Researcher: The target is small ribosomal subunit protein uS15c from Polypodiidae: MKEHKPIQEYISDKKKNTGFTASQIFYLSDRVLKLTSHLQIHTKDYSSQIGLWKLLGRRKKLLAYIYKRNTGLFRRIVKDLGLRGLKNV

The starting antibody Fv, numbered sequentially along each chain, is: VH: EVQLLESGGGLVQPGGSLRLSCAASGFLFGLYGMSWVRQAPGKGLEWVSSINTDQDSIYYADSVKGRFTISRDNSKNTLYLQMNSLRAEDTAVYYCARSTEASYGYVTGFGVWGQGTTVTVSS VL: QAVLTQPASLSASPGASASLTCTLRSGLNVGDNNIYWYQQKPGSPPQYLLRYGSYSIKQQGSGVPSRFSGSKDASANAGILLISGLQSEDEADYYCMIQGSDDDVFGGGTKLTVL

Here is the predicted structure of the unmutated complex.
């Protein structure tokens, strides 16, 4: 049976820049989930809508960085986050 | 309040066509993947199709490939399902669903659901 | 073999707990999949309850009480929806779902009766 690493193991691997980047992606993803839930109730909170847009942009950049450096790690991250839609065209 | 409102259902003969619409409000439509899920009378849920924010990742259930086309107009906050060559087994309530979270280019699970629109395919 | 198997029905008493199972077919591993759970009451659309991920990341649906929780049973290759402190309004159909590479797949659903 194949096990995925917990986020602390990604952080503790300081010799690979991707470990720090992975922990930031999970941190940003938690904020995206919380802000999504907030905006379901506070639908006209335009400040938070802009904040959500910025978090998504930053996460996209970090995911692109991981993809270029460690494709295996990238695939594990997006699968764990439940993000389907990356195309290899 | 986040709302999804489906329309366009009705009675149609086998071989006919219908176009479903889903009007979205209360959220930034362009930041969410969108899906259609159907439920035949007395049956369970069946995923039909999903489309990402940029419309460059589009997925169909095998049972509808080549007959149904999902699309979206982000300027009108509207999701569409064009259904062609309809069959009796396509009879169902069709639900519009928004992904569980905002995501550039990705589709996630079904976080918000509309009330559904009924499609009946019968002679 | 169905991709996801759920028992057709389950009964439990008010105040008790219910464990609803969602078993993945052989060839799939519950440890590698996010399990999504949905509740549907008669005459209503489905409602998102929660997601239980491959790691500790999870998401509770908006307004869903904390007495609803998810877990996984690796030995049974199953996702589990646990409902503690059962109430009469918990009587409903419950569906699990997983994301494949090109599709989303639901289980057949479990009708929960609270008696």
């Amino acid at each position: 049976m194949k096990e995925h690493k917990p986020i602390q193991e990604y952080i503790s691997d300081k010799k690979k820049n991707t470990g720090f980047t992975a922990s930031q992606i999970f941190y940003l993803s938690d904020r995206v989930l919380k802000l999504t839930s907030h905006l379901q109730i506070h639908t006209k909170d335009y400040s938070s809508q802009i904040g959500l847009w910025k978090l998504l942009g930053r996460r996209k950049k970090l995911l692109a960085y991981i993809y270029k450096r460690n494709t295996g790690l990238f695939r594990r991250i997006v699968k764990d986050l439940g993000l389907r839609g990356l195309k290899n065209v | 309040e986040v709302q999804l409102l489906e329309s366009g259902g009705g009675l149609v003969q086998p071989g006919g066509s219908l176009r479903l619409s889903c009007a979205a409000s209360g959220f930034l439509f362009g930041l969410y993947g969108m899906s259609w899920v159907r439920q035949a009378p007395g049956k369970g849920l069946e995923w039909v199709s999903s489309i990402n924010t940029d419309q460059d990742s589009i997925y169909y259930a095998d049972s509808v490939k080549g007959r149904f086309t999902i699309s979206r107009d982000n300027s009108k906050n509207t999701l569409y399902l064009q259904m062609n060559s309809l069959r009796a087994e396509d009879t169902a309530v069709y639900y519009c669903a928004r992904s569980t979270e905002a995501s550039y280019g990705y589709v996630t699970g079904f976080g918000v659901w509309g009330q559904g629109t009924t499609v009946t395919v019968s002679s | 073999q169905a991709v996801l198997t759920q028992p057709a029905s389950l009964s439990a008493s008010p105040g008790a707990s219910a464990s609803l199972t969602c078993t993945l077919r052989s060839g799939l591993n519950v440890g590698d999949n996010n399990i999504y759970w949905y509740q549907q009451k008669p005459g209503s659309p489905p409602q998102y309850l929660l997601r239980y991920g491959s790691y500790s990341i999870k998401q509770q649906g908006s307004g869903v009480p904390s007495r609803f929780s998810g877990s996984k049973d690796a030995s049974a290759n199953a996702g589990i929806l646990l409902i503690s402190g059962l109430q009469s309004e918990d009587e409903a159909d419950y569906y699990c779902m997983i994301q494949g590479s090109d599709d989303d797949v639901f289980g057949g659903g479990t009708k929960l009766t609270v008696l």

Modeller: Every structure and outcome here comes from computation, not laboratory measurement.

Researcher: What do heavy E101->L and light N29->D do?

Modeller: Heavy E101, in CDR-H3, touches target L33 and forms a salt bridge with target R59; light N29, in CDR-L1, has no steady contact. Predicted affinity is about level, so the start remains the parent sequence. Leucine keeps the L33 packing without the bridge, which may be dispensable.

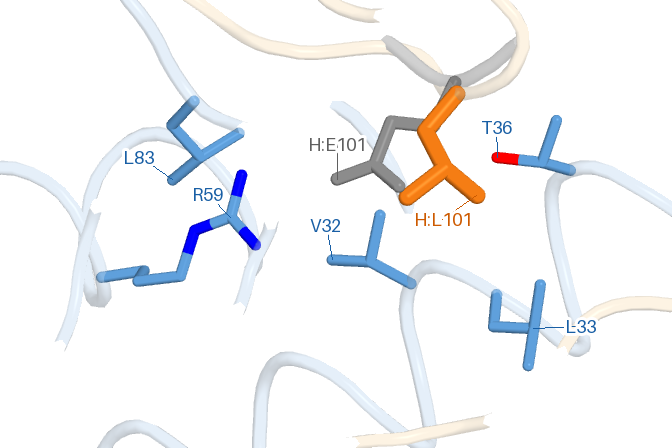
Heavy E101->L, old side chain gray and new orange, with target residues including L33 and R59 in blue. These views use one predicted model apiece and draw its polar contacts as dashes; the description keeps to bonds found in a majority of the models.

Researcher: And heavy Y106->E, in CDR-H3?

Modeller: The tyrosine lies along the target's L83–L86 loop. The replacement is predicted to weaken binding. Glutamate pairs with target R59 but stops packing against R84 and L86, suggesting that charge cannot replace the ring's broad surface.

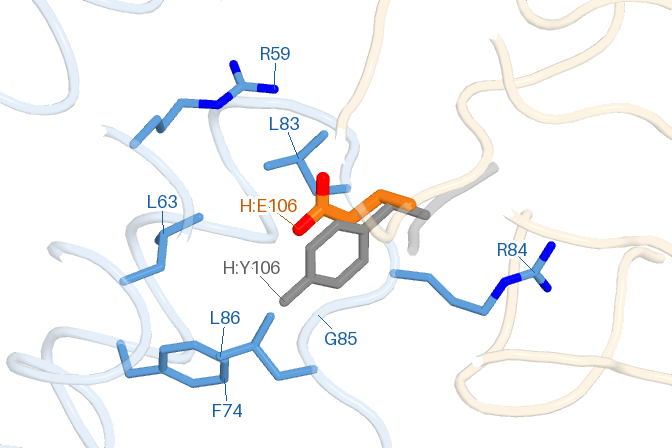
Heavy Y106->E with target R59 and L83–L86.

Researcher: What about heavy Y104->F with heavy V107->S, in the same loop?

Modeller: Heavy Y104 hydrogen-bonds to target W53 and covers L56, G57 and K60; heavy V107 bonds backbone to backbone with target R84. The calculation is indifferent. Phenylalanine retains L56 and K60, and serine keeps the backbone bond, which apparently does not require valine.

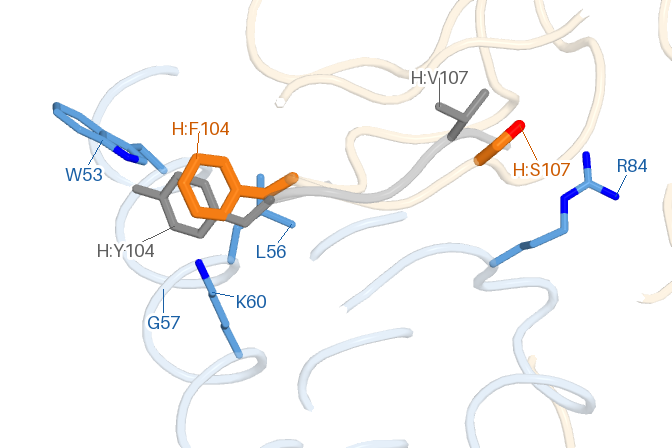
Heavy Y104->F and V107->S with target W53, L56, K60 and R84.

Researcher: How do heavy A102->H and light D102->Q fare?

Modeller: The CDR-H3 alanine sits against target L52 and L56; the CDR-L3 aspartate grazes target R84. Predicted affinity is lower. Histidine hydrogen-bonds to target T36, but heavy L31 and Y104 lose some packing. Crowding is plausible, though neither replacement is isolated.

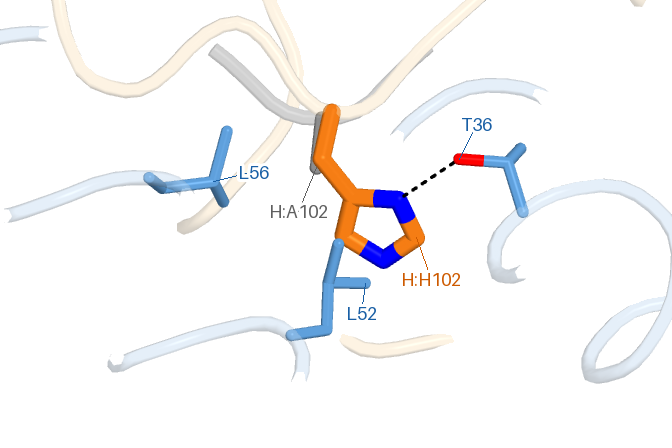
Heavy A102->H with target T36, L52 and L56.

Researcher: Suppose heavy Y104->F comes with light N29->K?

Modeller: Again, the tyrosine meets the target's W53–K60 stretch and the asparagine has no regular partner. This design is predicted to strengthen binding and becomes the parent sequence. Phenylalanine packs against target W53, L56, G57 and K60, while lysine brushes target H4. The hydroxyl seems unnecessary, but the earlier phenylalanine design is neutral, so credit belongs to the pair.

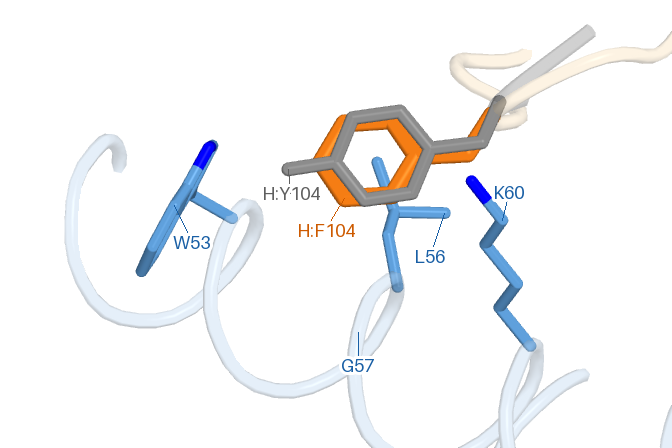
Heavy Y104->F with target W53, L56, G57 and K60.

Researcher: What follows from heavy Y32->F and light G100->H?

Modeller: Heavy Y32, in CDR-H1, now skims target T36 and L52; light G100, in CDR-L3, skims target R84. The calculation favors the pair, and both carry forward. Phenylalanine settles on T36, histidine has no steady contact, and light D102 gains a backbone bond to R84. Either replacement could be responsible.

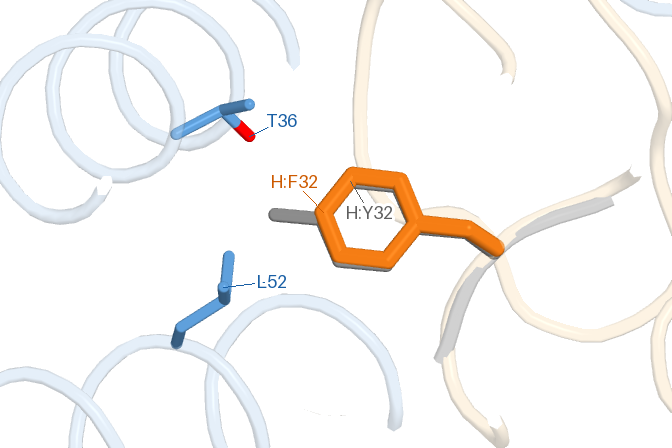
Heavy Y32->F with target T36 and L52.

Researcher: And heavy S103->R with light I57->H?

Modeller: The CDR-H3 serine lightly contacts target L56 and R59; the CDR-L2 isoleucine rests on target F26. Predicted affinity is far lower. No reliable pose emerges, so repulsion from R59 or lost hydrophobic packing is only conjecture.

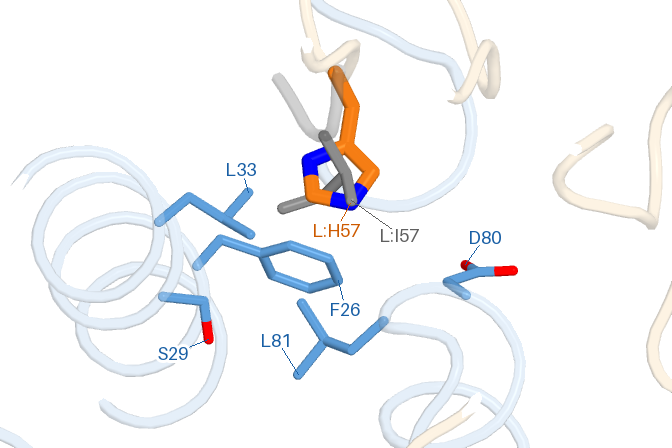
Light I57->H, laid onto the parent's pose, with target F26, S29 and L33.

Researcher: What about heavy F32->Q with light N34->E?

Modeller: Heavy F32 touches target T36, and light N34, in CDR-L1, hydrogen-bonds to the backbone of target K79 and D80. The pair is predicted to destabilize the complex severely. The pose is uncertain, but losing the ring or asparagine's hydrogen-bond donor could matter.

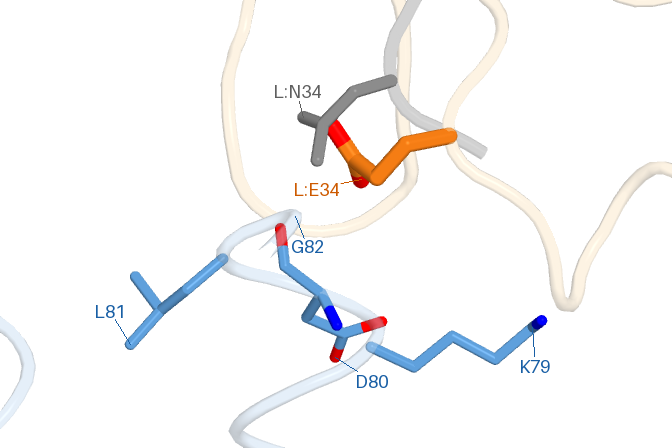
Light N34->E with target K79–G82.

Researcher: How does heavy Y106->F compare?

Modeller: In this parent sequence, tyrosine contacts target L63 and L83–G85. Predicted binding hardly changes, so tyrosine stays. Phenylalanine keeps the loop contacts and trades L63 for target V78. Alongside the glutamate result, this suggests the ring matters more than its hydroxyl.

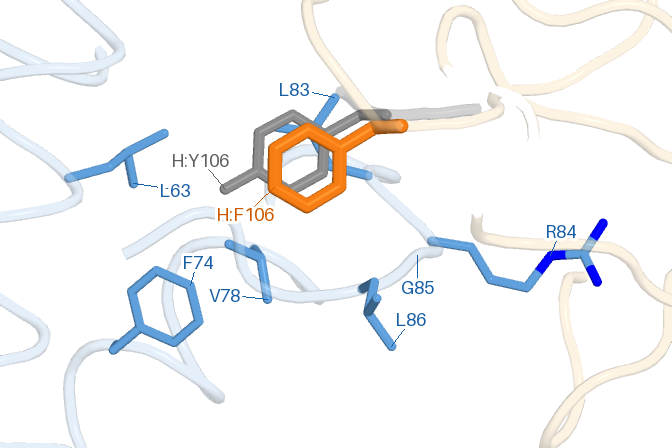
Heavy Y106->F with target L63, V78 and L83–L86.

Researcher: And light S101->A, in CDR-L3?

Modeller: Serine only grazes target R84. Computed affinity is similar, and the parent sequence stands. Alanine grazes it too, so the hydroxyl probably contributes little.

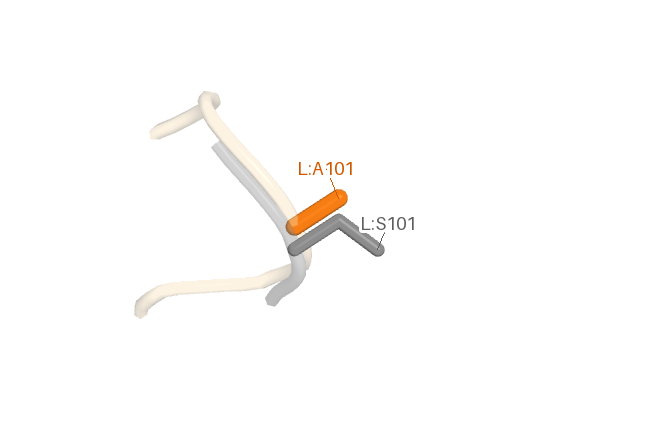
Light S101->A, with no target residue near enough to draw.

Researcher: What happens with heavy A102->F and light Y36->S?

Modeller: Heavy A102 touches target L52, and its backbone bonds to target T36; light Y36, in CDR-L1, brushes target G82. The design is predicted to diminish binding sharply. Phenylalanine adds packing against target T36 and L39, but heavy F32 loses T36, and serine has no steady contact. Bulk may again displace neighbours, although removing the light tyrosine could also be costly.

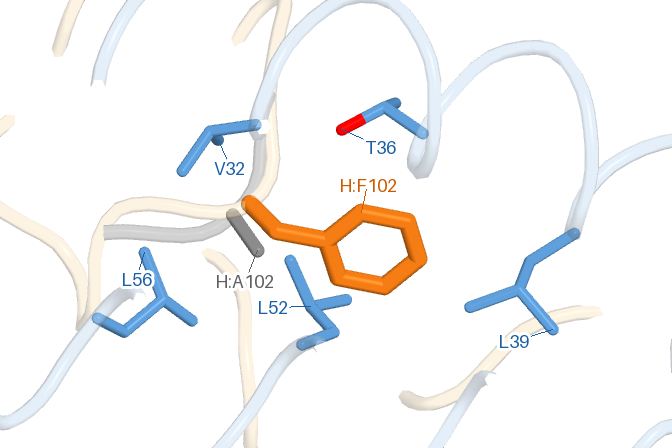
Heavy A102->F with target T36, L39 and L52.

Researcher: And heavy Q55->G, in CDR-H2?

Modeller: Glutamine has no persistent target contact. Predicted affinity is much higher, making this the parent sequence. Glycine has none either, but heavy N52 now bonds to the backbone of target G85, and heavy D56 and E101 reach target K87 and V32, respectively. Heavy Y106 loses some packing. The contacts do not readily explain so large a gain; glycine may permit a more suitable loop shape.

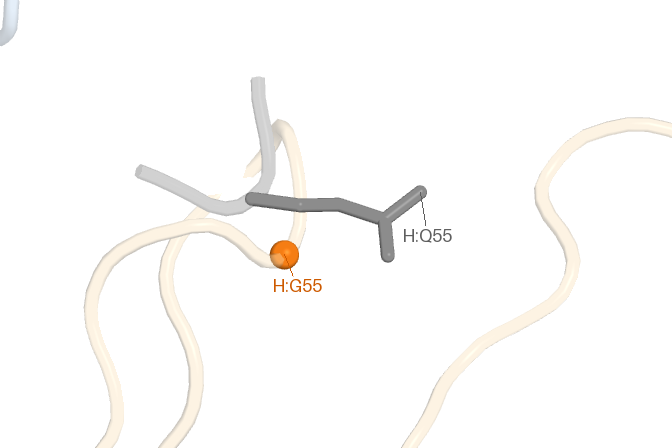
Heavy Q55->G, with no target residue near enough to draw.

Researcher: What about its neighbour, heavy D56->E?

Modeller: Aspartate leans on target K87. The calculation shows no real preference, so aspartate remains. The longer glutamate loses that contact, implying it is worth little.

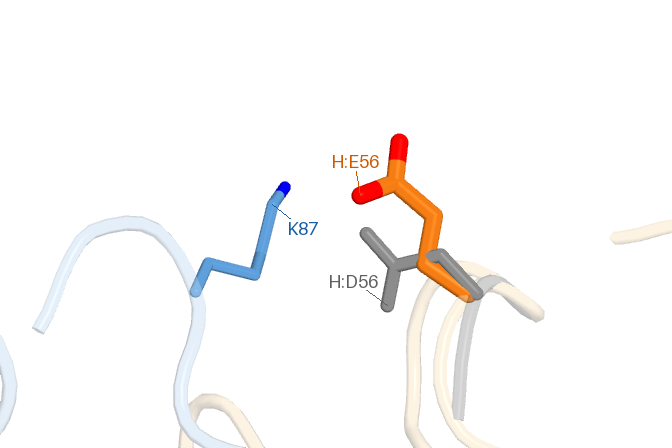
Heavy D56->E with target K87.

Researcher: How does light Q99->W fare, in CDR-L3?

Modeller: Glutamine packs against and hydrogen-bonds to target R84. Predicted affinity holds steady, and the replacement is not kept. Tryptophan spreads over target K79 and G82–R84, perhaps merely compensating for glutamine's lost bond.

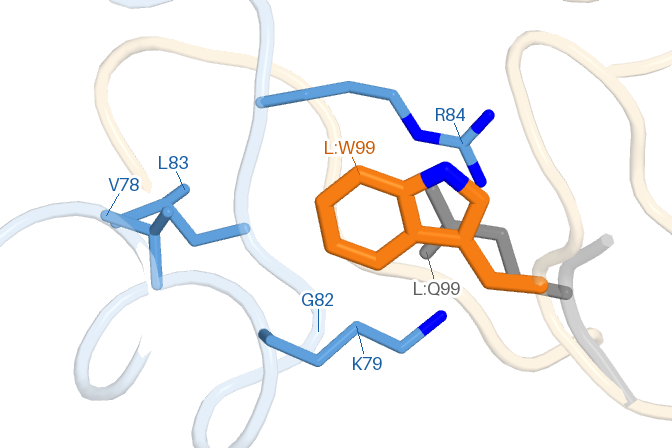
Light Q99->W with target K79 and G82–R84.

Researcher: And heavy F104->W with light S56->T?

Modeller: Heavy F104 covers target W53, L56, G57 and K60; light S56, in CDR-L2, touches target F26 and hydrogen-bonds to target D80. Modelled binding is essentially unchanged, so neither carries forward. Tryptophan covers the same patch, while threonine disengages and light Y55 loses contacts. New bonds from heavy T108 and light D102 to target R84 may offset this.

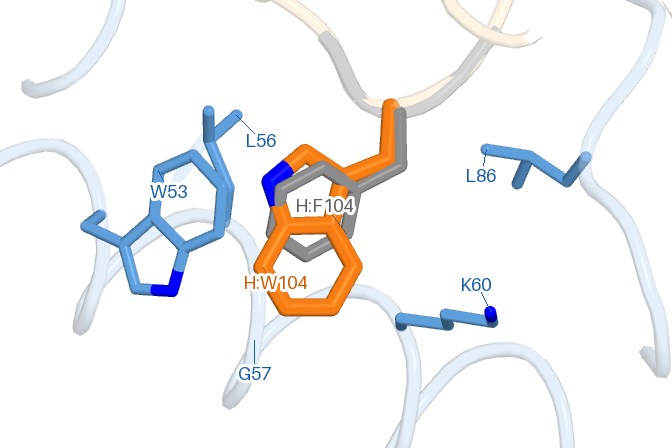
Heavy F104->W with target W53, L56, G57 and K60.

Researcher: Which design ranks highest overall?

Modeller: The one carrying heavy Y32->F, Q55->G and Y104->F with light N29->K and G100->H. Its predicted affinity is far above the start's: VH: EVQLLESGGGLVQPGGSLRLSCAASGFLFGLFGMSWVRQAPGKGLEWVSSINTDGDSIYYADSVKGRFTISRDNSKNTLYLQMNSLRAEDTAVYYCARSTEASFGYVTGFGVWGQGTTVTVSS VL: QAVLTQPASLSASPGASASLTCTLRSGLKVGDNNIYWYQQKPGSPPQYLLRYGSYSIKQQGSGVPSRFSGSKDASANAGILLISGLQSEDEADYYCMIQHSDDDVFGGGTKLTVL

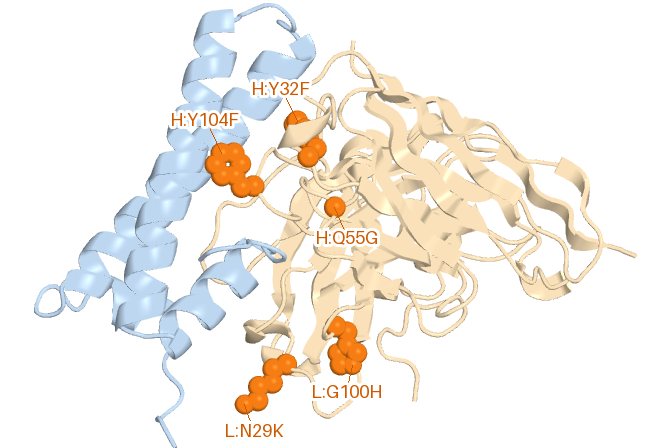
The whole final complex, target pale blue and binder pale orange, with changed side chains as orange spheres.

Researcher: What does this target want from a binder?

Modeller: The predictions favor aromatic rings at heavy 104, against the target's W53–K60 helical patch, and at heavy 106, beside its R84 loop. They favor glycine at heavy 55, the clearest single gain, and probably phenylalanine at heavy 32 and a small residue at heavy 102, both near target T36. Polar contacts complete the modelled interface: light N34 and CDR-L2 hold target D80, while light Q99 and D104 hold target R84.

They disfavor glutamate at heavy 106. Paired replacements also caution against bulk at heavy 102, arginine at heavy 103 with histidine at light 57, and glutamine at heavy 32 with glutamate at light 34. Extra contacts alone do not ensure higher predicted affinity.